Q: The target is an RsbT co-antagonist protein RsbRD N-terminal domain-containing protein from the Parcubacteria group.

Target: MHEIQEALGELWNAVERLRAVRDGEQLNGFLAGLAPETEFAVIKLQAGIKTLLPEPSGKVQTALEVAERIEKTAFDMWAKRDATLLPGVLTRWADEITLSLRSIYRLLNINSPTV

Starting nanobody, numbered sequentially: QVQLQESGGGLVQAGGSLRLSCAASGSLSGFRALGWYRQAPGKEREFVAGIILRALPDYADSVKGRFTISRDNAKNTVYLQMNSLKPEDTAVYYCAVGRSVDIRDLDLDEDEMDYWGQGTQVTVSS

Folding the sequences together gives this model.
């Protein structure tokens, strides 16, 4: 459980950092750092889920697949790390991670971060 | 331990393409870095392309836009697609993997690589 909570906390921190960037702010390696941190947090989350819930179930498998969508977002951040971004791209990534995290909480029947 | 074997090298005309393969004897899932390096005669080995963690690619400036690194986890194989080849791409190409890459300073430095293949020759004629 501690490993899952740590990974979830890191992913929420990534969401908060994405939302804190203002339009037109110079990124200066922000995504080059954030993308690997986000992907590593997904790897830890999936490992923790597999350890806590070792028997395969439809909900566990679906939660692991939803976590893969967060990894896809991390890949997109990495791919665009040196690009000029269109307005709203960072917010879209934050929203995508948020939706995936909420789905994971529901699928695993665990409380949201305001516990 | 893992053993790595490169294949797909050979002689090609300038402007041509080659695809290198690096087959691993075991699972690549435990490695945080996978990379291709090259060494021309009389020169130091240099980074070409790599994958950080599961899917974050990086490239040397000299190959950006021409080379593409990829992996097939089901086959435990890393690929290097080389397009628009130039005579200066002539080298022995090595595949390498590393377990302990510091995520806070993600550098595909060859000193971080634990296992190396024997290399495959790529020769680009003018």
């Amino acid at each position: 459980m501690h490993e899952i909570q740590e990974a979830l906390g890191e992913l929420w921190n990534a969401v908060e950092r994405l939302r804190a960037v203002r339009d037109g702010e110079q990124l200066n390696g922000f995504l080059a750092g954030l993308a690997p941190e986000t992907e590593f947090a997904v790897i830890k989350l999936q490992a923790g889920i597999k350890t806590l819930l070792p028997e395969p179930s439809g909900k566990v498998q679906t939660a692991l697949e939803v976590a893969e969508r967060i990894e896809k977002t991390a890949f997109d951040m990495w791919a665009k790390r040196d690009a000029t971004l269109l307005p709203g791209v960072l917010t879209r990534w934050a929203d995508e991670i948020t939706l995936s995290l909420r789905s994971i909480y529901r699928l695993l029947n665990i409380n949201s971060p305001t516990v | 331990q893992v053993q790595l074997q490169e294949s797909g090298g050979g002689l090609v005309q300038a402007g041509g393409s080659l695809r290198l393969s690096c087959a691993a004897s075991g699972s690549l899932s435990g490695f945080r870095a996978l990379g291709w390096y090259r060494q021309a005669p009389g020169k130091e080995r240099e980074f070409v392309a790599g994958i950080i963690l599961r899917a974050l690619p990086d490239y040397a400036d000299s190959v950006k836009g021409r080379f593409t690194i990829s992996r097939d986890n089901a086959k435990n194989t890393v690929y290097l697609q080389m397009n628009s080849l130039k005579p200066e791409d002539t080298a022995v190409y090595y595949c390498a993997v590393g377990r302990s890459v510091d995520i806070r300073d993600l550098d595909l430095d060859e000193d971080e690589m634990d296992y190396w293949g024997q290399g495959t020759q790529v020769t680009v004629s003018s």

A: All structures and binding outcomes here are a model's predictions, not measurements.

Q: The first round is L56→K in the binder's CDR2, where leucine rests against target P36, E39 and W78. What happens?

A: Predicted binding is weaker, and the model cannot place the binder reliably. Lysine could in principle pair with E39, but burying a charge beside proline and tryptophan probably costs more than that offers.

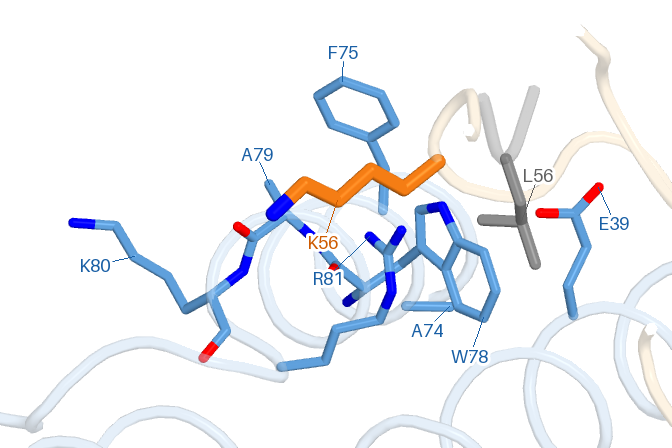
L56→K overlaid on the earlier pose near target E39 and W78, with the old side chain gray, the new one orange and target residues blue. The close-ups each come from a single predicted structure, whose polar contacts are dashed; the text follows the consensus of the predictions, so the two can differ.

Q: Next come I52→Y, R54→N, A55→W and I103→W. What do the old residues touch, and what follows?

A: I52 contacts target W78. R54 lies against target I43, hydrogen-bonds to Q46 and forms a salt bridge with E71. A55 has a backbone hydrogen bond to target E39, and I103 meets target P36 and F40. The set is a predicted loss, with no dependable pose. Added bulk and the loss of arginine's charge are both plausible causes.

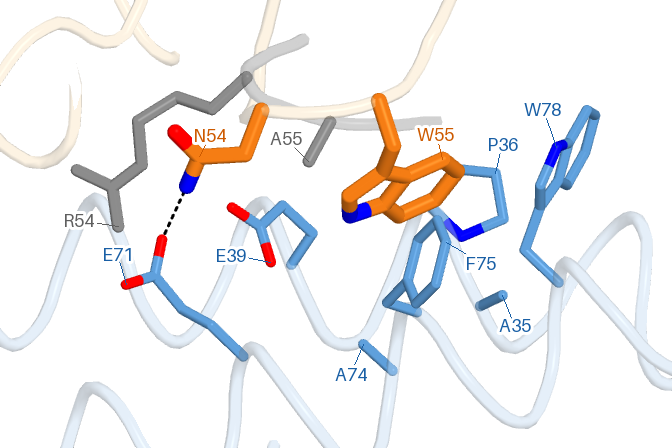
A55→W and R54→N near target E39, E71 and F75.

Q: What about L53→Y with L56→R? Both leucines touch target P36 and E39, with L53 also reaching F40 and L56 reaching W78.

A: This variant is less likely to bind, by the model, and its placement is uncertain. Larger, more polar side chains may fit this patch poorly.

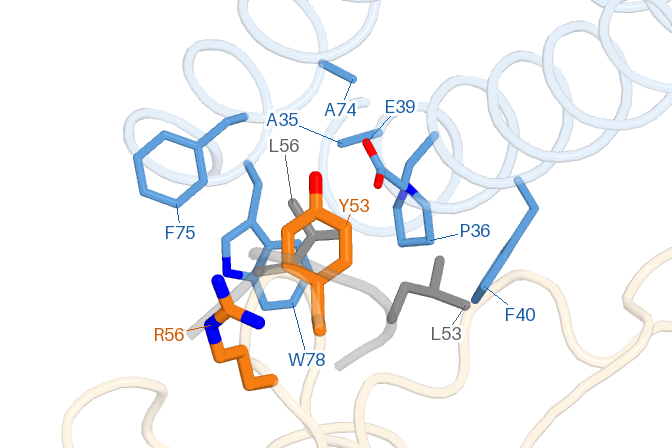
L53→Y and L56→R near target P36, E39, F40 and W78.

Q: And L53→S alone, at the contact with target P36, E39 and F40?

A: It is expected to reduce affinity. No clear pose emerges, but serine is probably too small and polar to cover the surface that leucine does.

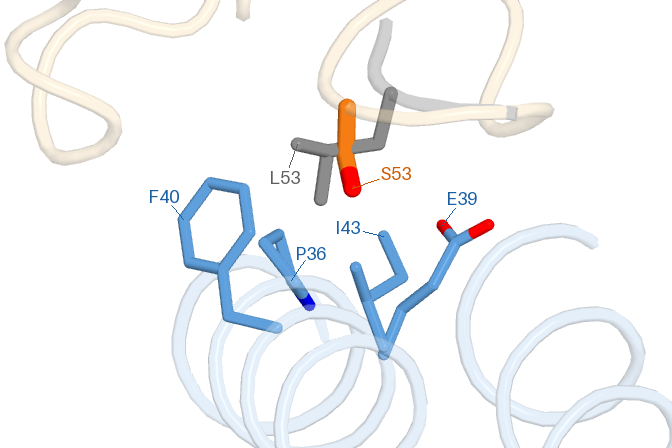
L53→S beside target P36, E39, F40 and I43.

Q: How do R32→G, L53→D, A55→N and P57→G fare together?

A: Besides the L53 and A55 contacts around target E39, these involve R32 of CDR1, on target F40, and P57, which touches target F75 and has a backbone hydrogen bond to W78. The result is a predicted loss without a settled pose. Aspartate may repel E39 and the glycines may loosen the loops, though the effects cannot be separated.

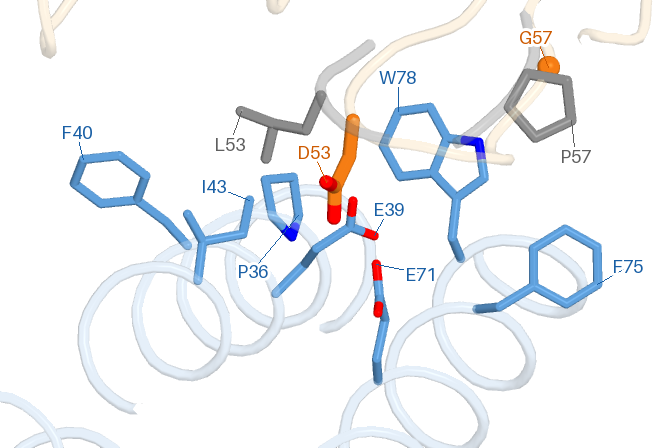
L53→D and P57→G overlaid on the earlier pose near target E39, F40 and F75.

Q: What does L56→R do by itself, where leucine meets target P36, E39 and W78?

A: Predicted binding weakens, and the binder finds no convincing position. Lysine and arginine now agree, suggesting that a long, positive side chain suits this site poorly despite the nearby glutamate.

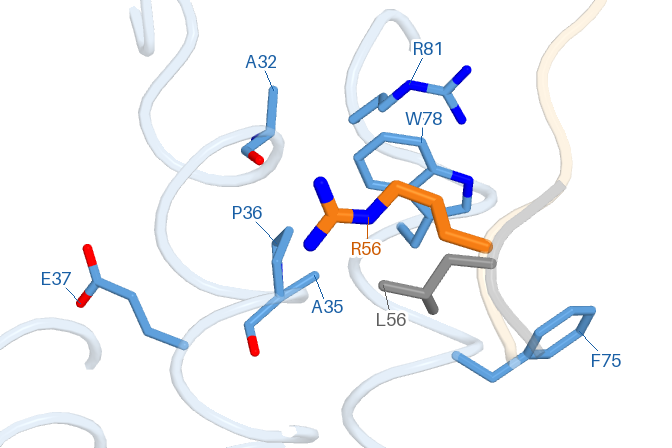
L56→R overlaid on the earlier pose near target P36, F75 and W78.

Q: The next round combines R32→S, L53→I, L56→N and D58→S. The first three sites cover target P36, E39, F40 and W78, while D58 forms a salt bridge with target R81.

A: By the model, binding is less likely, so the starting design remains the template. The pose is unresolved, but giving up a salt bridge and nonpolar surface could both contribute.

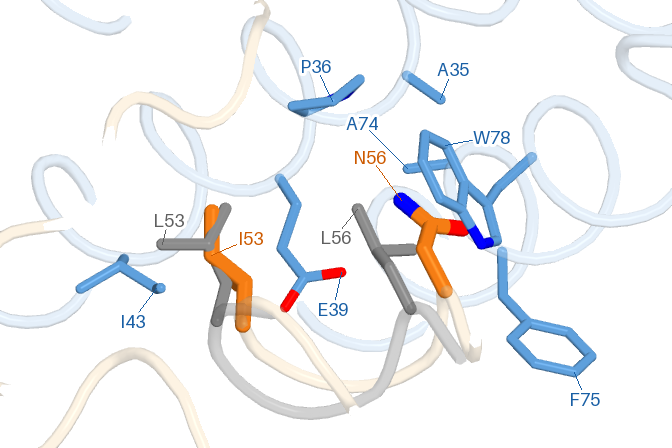
L53→I and L56→N overlaid on the earlier pose near target P36, E39 and W78.

Q: What about P57→A with I103→L? The proline contacts target F75 and W78, and the CDR3 isoleucine contacts target P36 and F40.

A: This is a predicted gain, and both changes enter the template. A57 keeps the backbone bond to W78 but leaves F75, L103 rests on F40, and binder L106 now reaches W78. The loops may settle more comfortably, although the contacts do not clearly explain the gain.

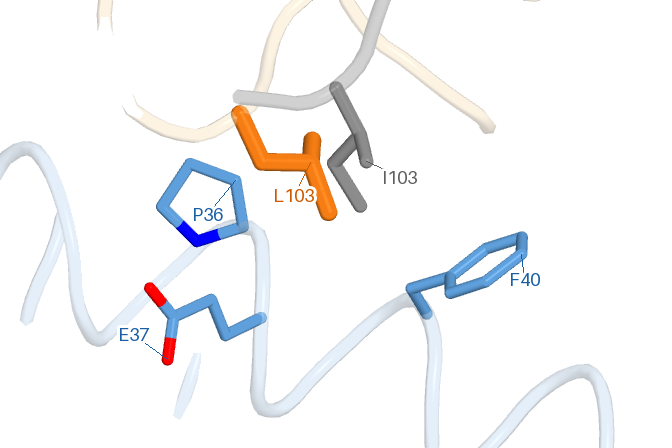
I103→L beside target P36, E37 and F40.

Q: On that template, L56 touches target P36, E39, F75 and W78, and L103 touches target F40. What follows from L56→K with L103→D?

A: A large predicted loss, with no trustworthy pose. Both changes put charges against largely nonpolar surface, which probably makes burial costly.

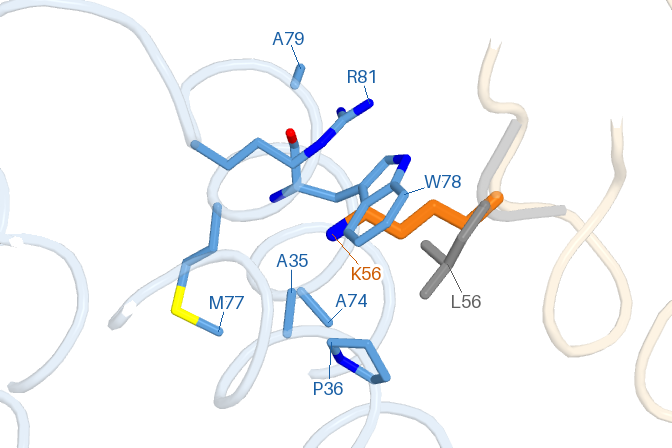
L56→K overlaid on the earlier pose near target P36, A74 and W78.

Q: Then A55→T, where alanine now lies against target F75?

A: Predicted binding is stronger, and T55 joins the template. It touches target E39, E71 and F75, and hydrogen-bonds to E39 through both backbone and side chain. Threonine seems to suit this mixed site, offering a hydroxyl to the acid and a little more packing surface.

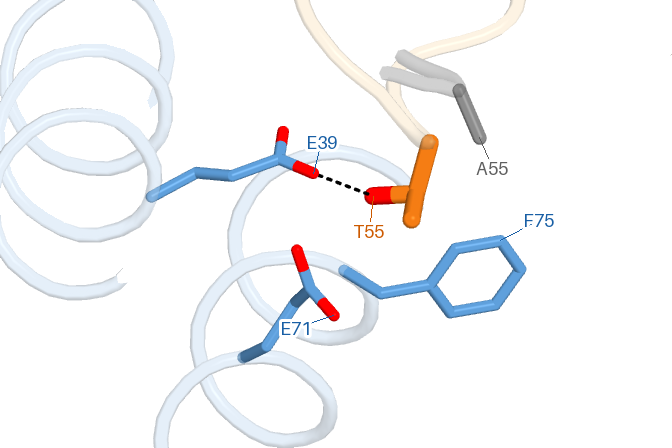
A55→T among target E39, E71 and F75.

Q: Next are R54→I and L103→W. The arginine engages target I43, Q46 and E71, and the leucine sits on target F40.

A: The pair is expected to reduce affinity sharply, and the model cannot settle on a complex. Isoleucine cannot replace arginine's hydrogen bond or salt bridge, and tryptophan may crowd F40. Either could be responsible.

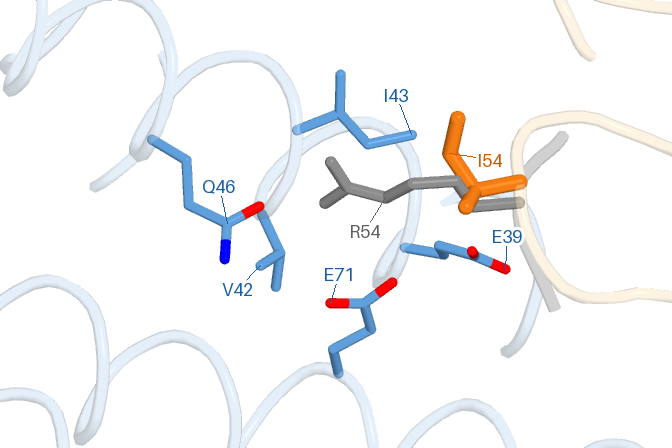
R54→I near target I43, Q46 and E71.

Q: What about G30→S, R32→Y, A33→R and V101→I? Binder R32 only grazes target F40, and the other three make no lasting contact.

A: Together they are expected to enhance affinity, and all four pass into the template. Y32 and I101 both press against F40, and binder L103 gains target E37, while S30 and R33 have no steady partner on the target. Better enclosure of the F40 ring is a likely reason, though no single change can take the credit.

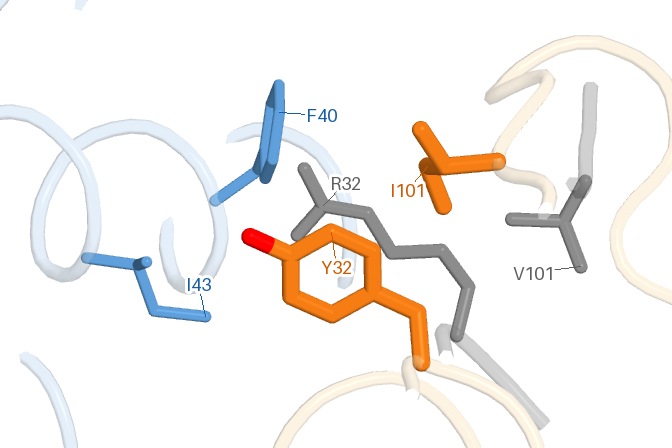
R32→Y and V101→I beside target F40 and I43.

Q: How do Y32→G and I101→T fare, at those two contacts with target F40?

A: Predicted binding is weaker. T101 still touches F40, but G32 does not. This fits the idea that the ring favors substantial nonpolar neighbors, without showing which matters more.

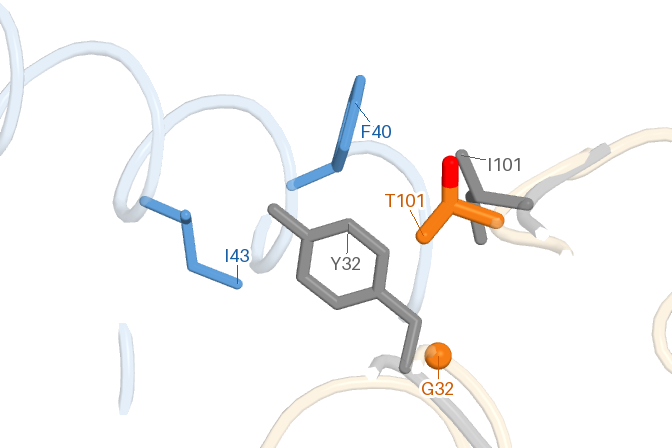
Y32→G and I101→T beside target F40 and I43.

Q: Now Y32→I, I52→V, R54→Y and L56→I?

A: Y32 covers target F40, I52 and L56 share target W78, and R54 engages target E39, I43, Q46 and E71. The variant is far less likely to bind, by the model, and has no reliable pose. Every variant that replaces R54 has lost ground, which hints that its polar bonds matter, but each carries other changes too.

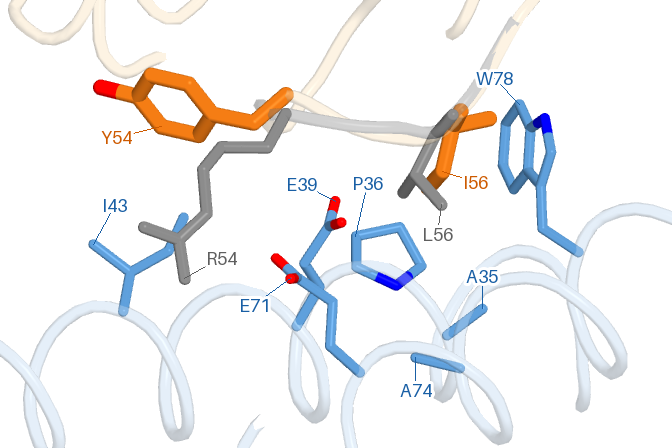
R54→Y and L56→I overlaid on the earlier pose near target E39, I43, E71 and W78.

Q: What does L53→M do, with leucine now touching target P36, E39, F40 and I43?

A: It brings a predicted loss. Methionine keeps the first three contacts but misses I43, while binder L56 picks up target A35. The flexible, unbranched chain may fill this space less snugly.

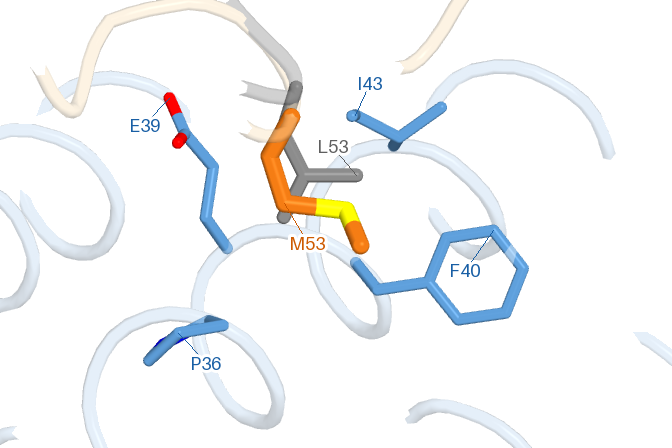
L53→M among target P36, E39, F40 and I43.

Q: And L56→T, replacing the leucine on target P36, E39 and W78?

A: Predicted binding is much weaker. T56 hydrogen-bonds to E39 and keeps W78, but leaves P36. Binder I52 also loses W78, and T55 no longer packs against target E39 and E71. The new bond apparently cannot repay the packing lost across CDR2.

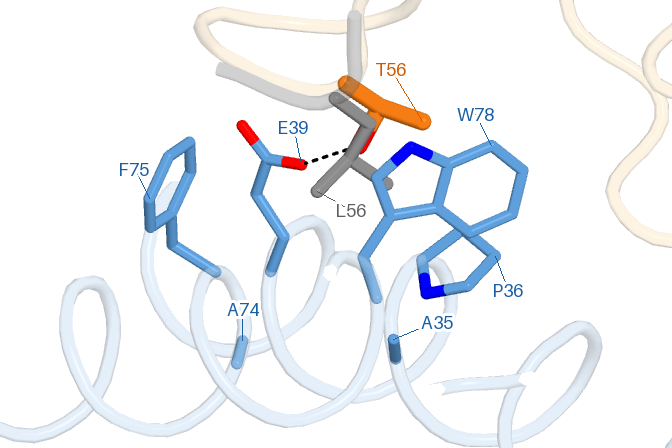
L56→T near target P36, E39 and W78.

Q: What about L53→F, at the site formed by target P36, E39, F40 and I43?

A: The predicted loss is large. Phenylalanine touches the same residues, but binder Y32 and L103 both lose F40. The bigger ring probably holds its own place at its neighbors' expense.

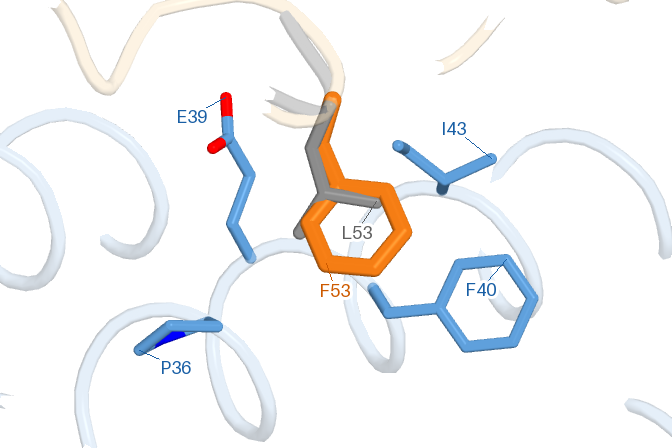
L53→F among target P36, E39, F40 and I43.

Q: And L106→K in CDR3, where leucine leans on target P36?

A: It is expected to reduce affinity, so the template keeps leucine. Lysine retains P36 and also reaches target A32 and G33, but none of these offers an opposite charge, which may explain why the wider contact does not help.

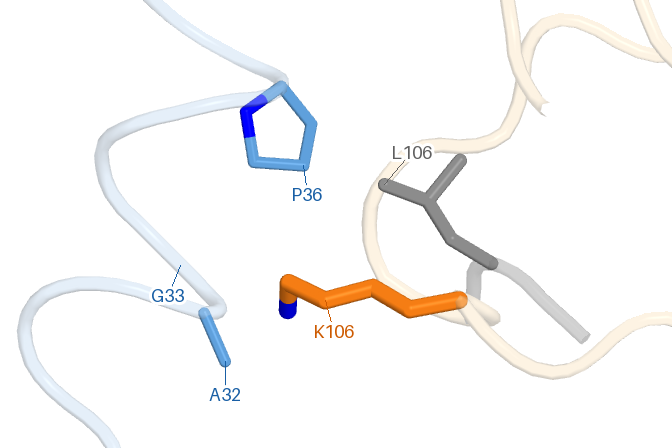
L106→K beside target A32, G33 and P36.

Q: Which design comes out best overall?

A: The template carrying G30→S, R32→Y, A33→R, A55→T, P57→A, V101→I and I103→L. By the model, it is far more likely to bind than the starting design, and its interface is predicted with confidence.

Final nanobody: QVQLQESGGGLVQAGGSLRLSCAASGSLSSFYRLGWYRQAPGKEREFVAGIILRTLADYADSVKGRFTISRDNAKNTVYLQMNSLKPEDTAVYYCAVGRSIDLRDLDLDEDEMDYWGQGTQVTVSS

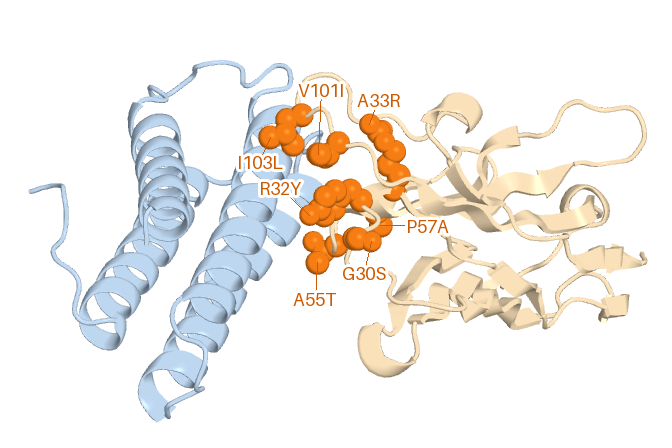
The final complex, with the target pale blue, the binder pale orange and side chains that differ from the start as orange spheres.

Q: What does this target want from a binder?

A: The predictions favor a CDR2 with leucines at 53 and 56, covering target P36 and E39, with L53 extending to F40 and I43, and L56 joining I52 on W78. Polar partners surround them: binder T55 for target E39, R54 for target Q46 and E71, and D58 for target R81. Of those three, only T55 is supported by a change made alone. The favored design also encloses target F40 with binder Y32, I101 and L103, and keeps L106 on target P36.

The predictions disfavor charged or small polar residues at binder position 56, serine, methionine or phenylalanine at 53, and lysine at 106. They also argue against trading well-fitted nonpolar packing for an extra hydrogen bond.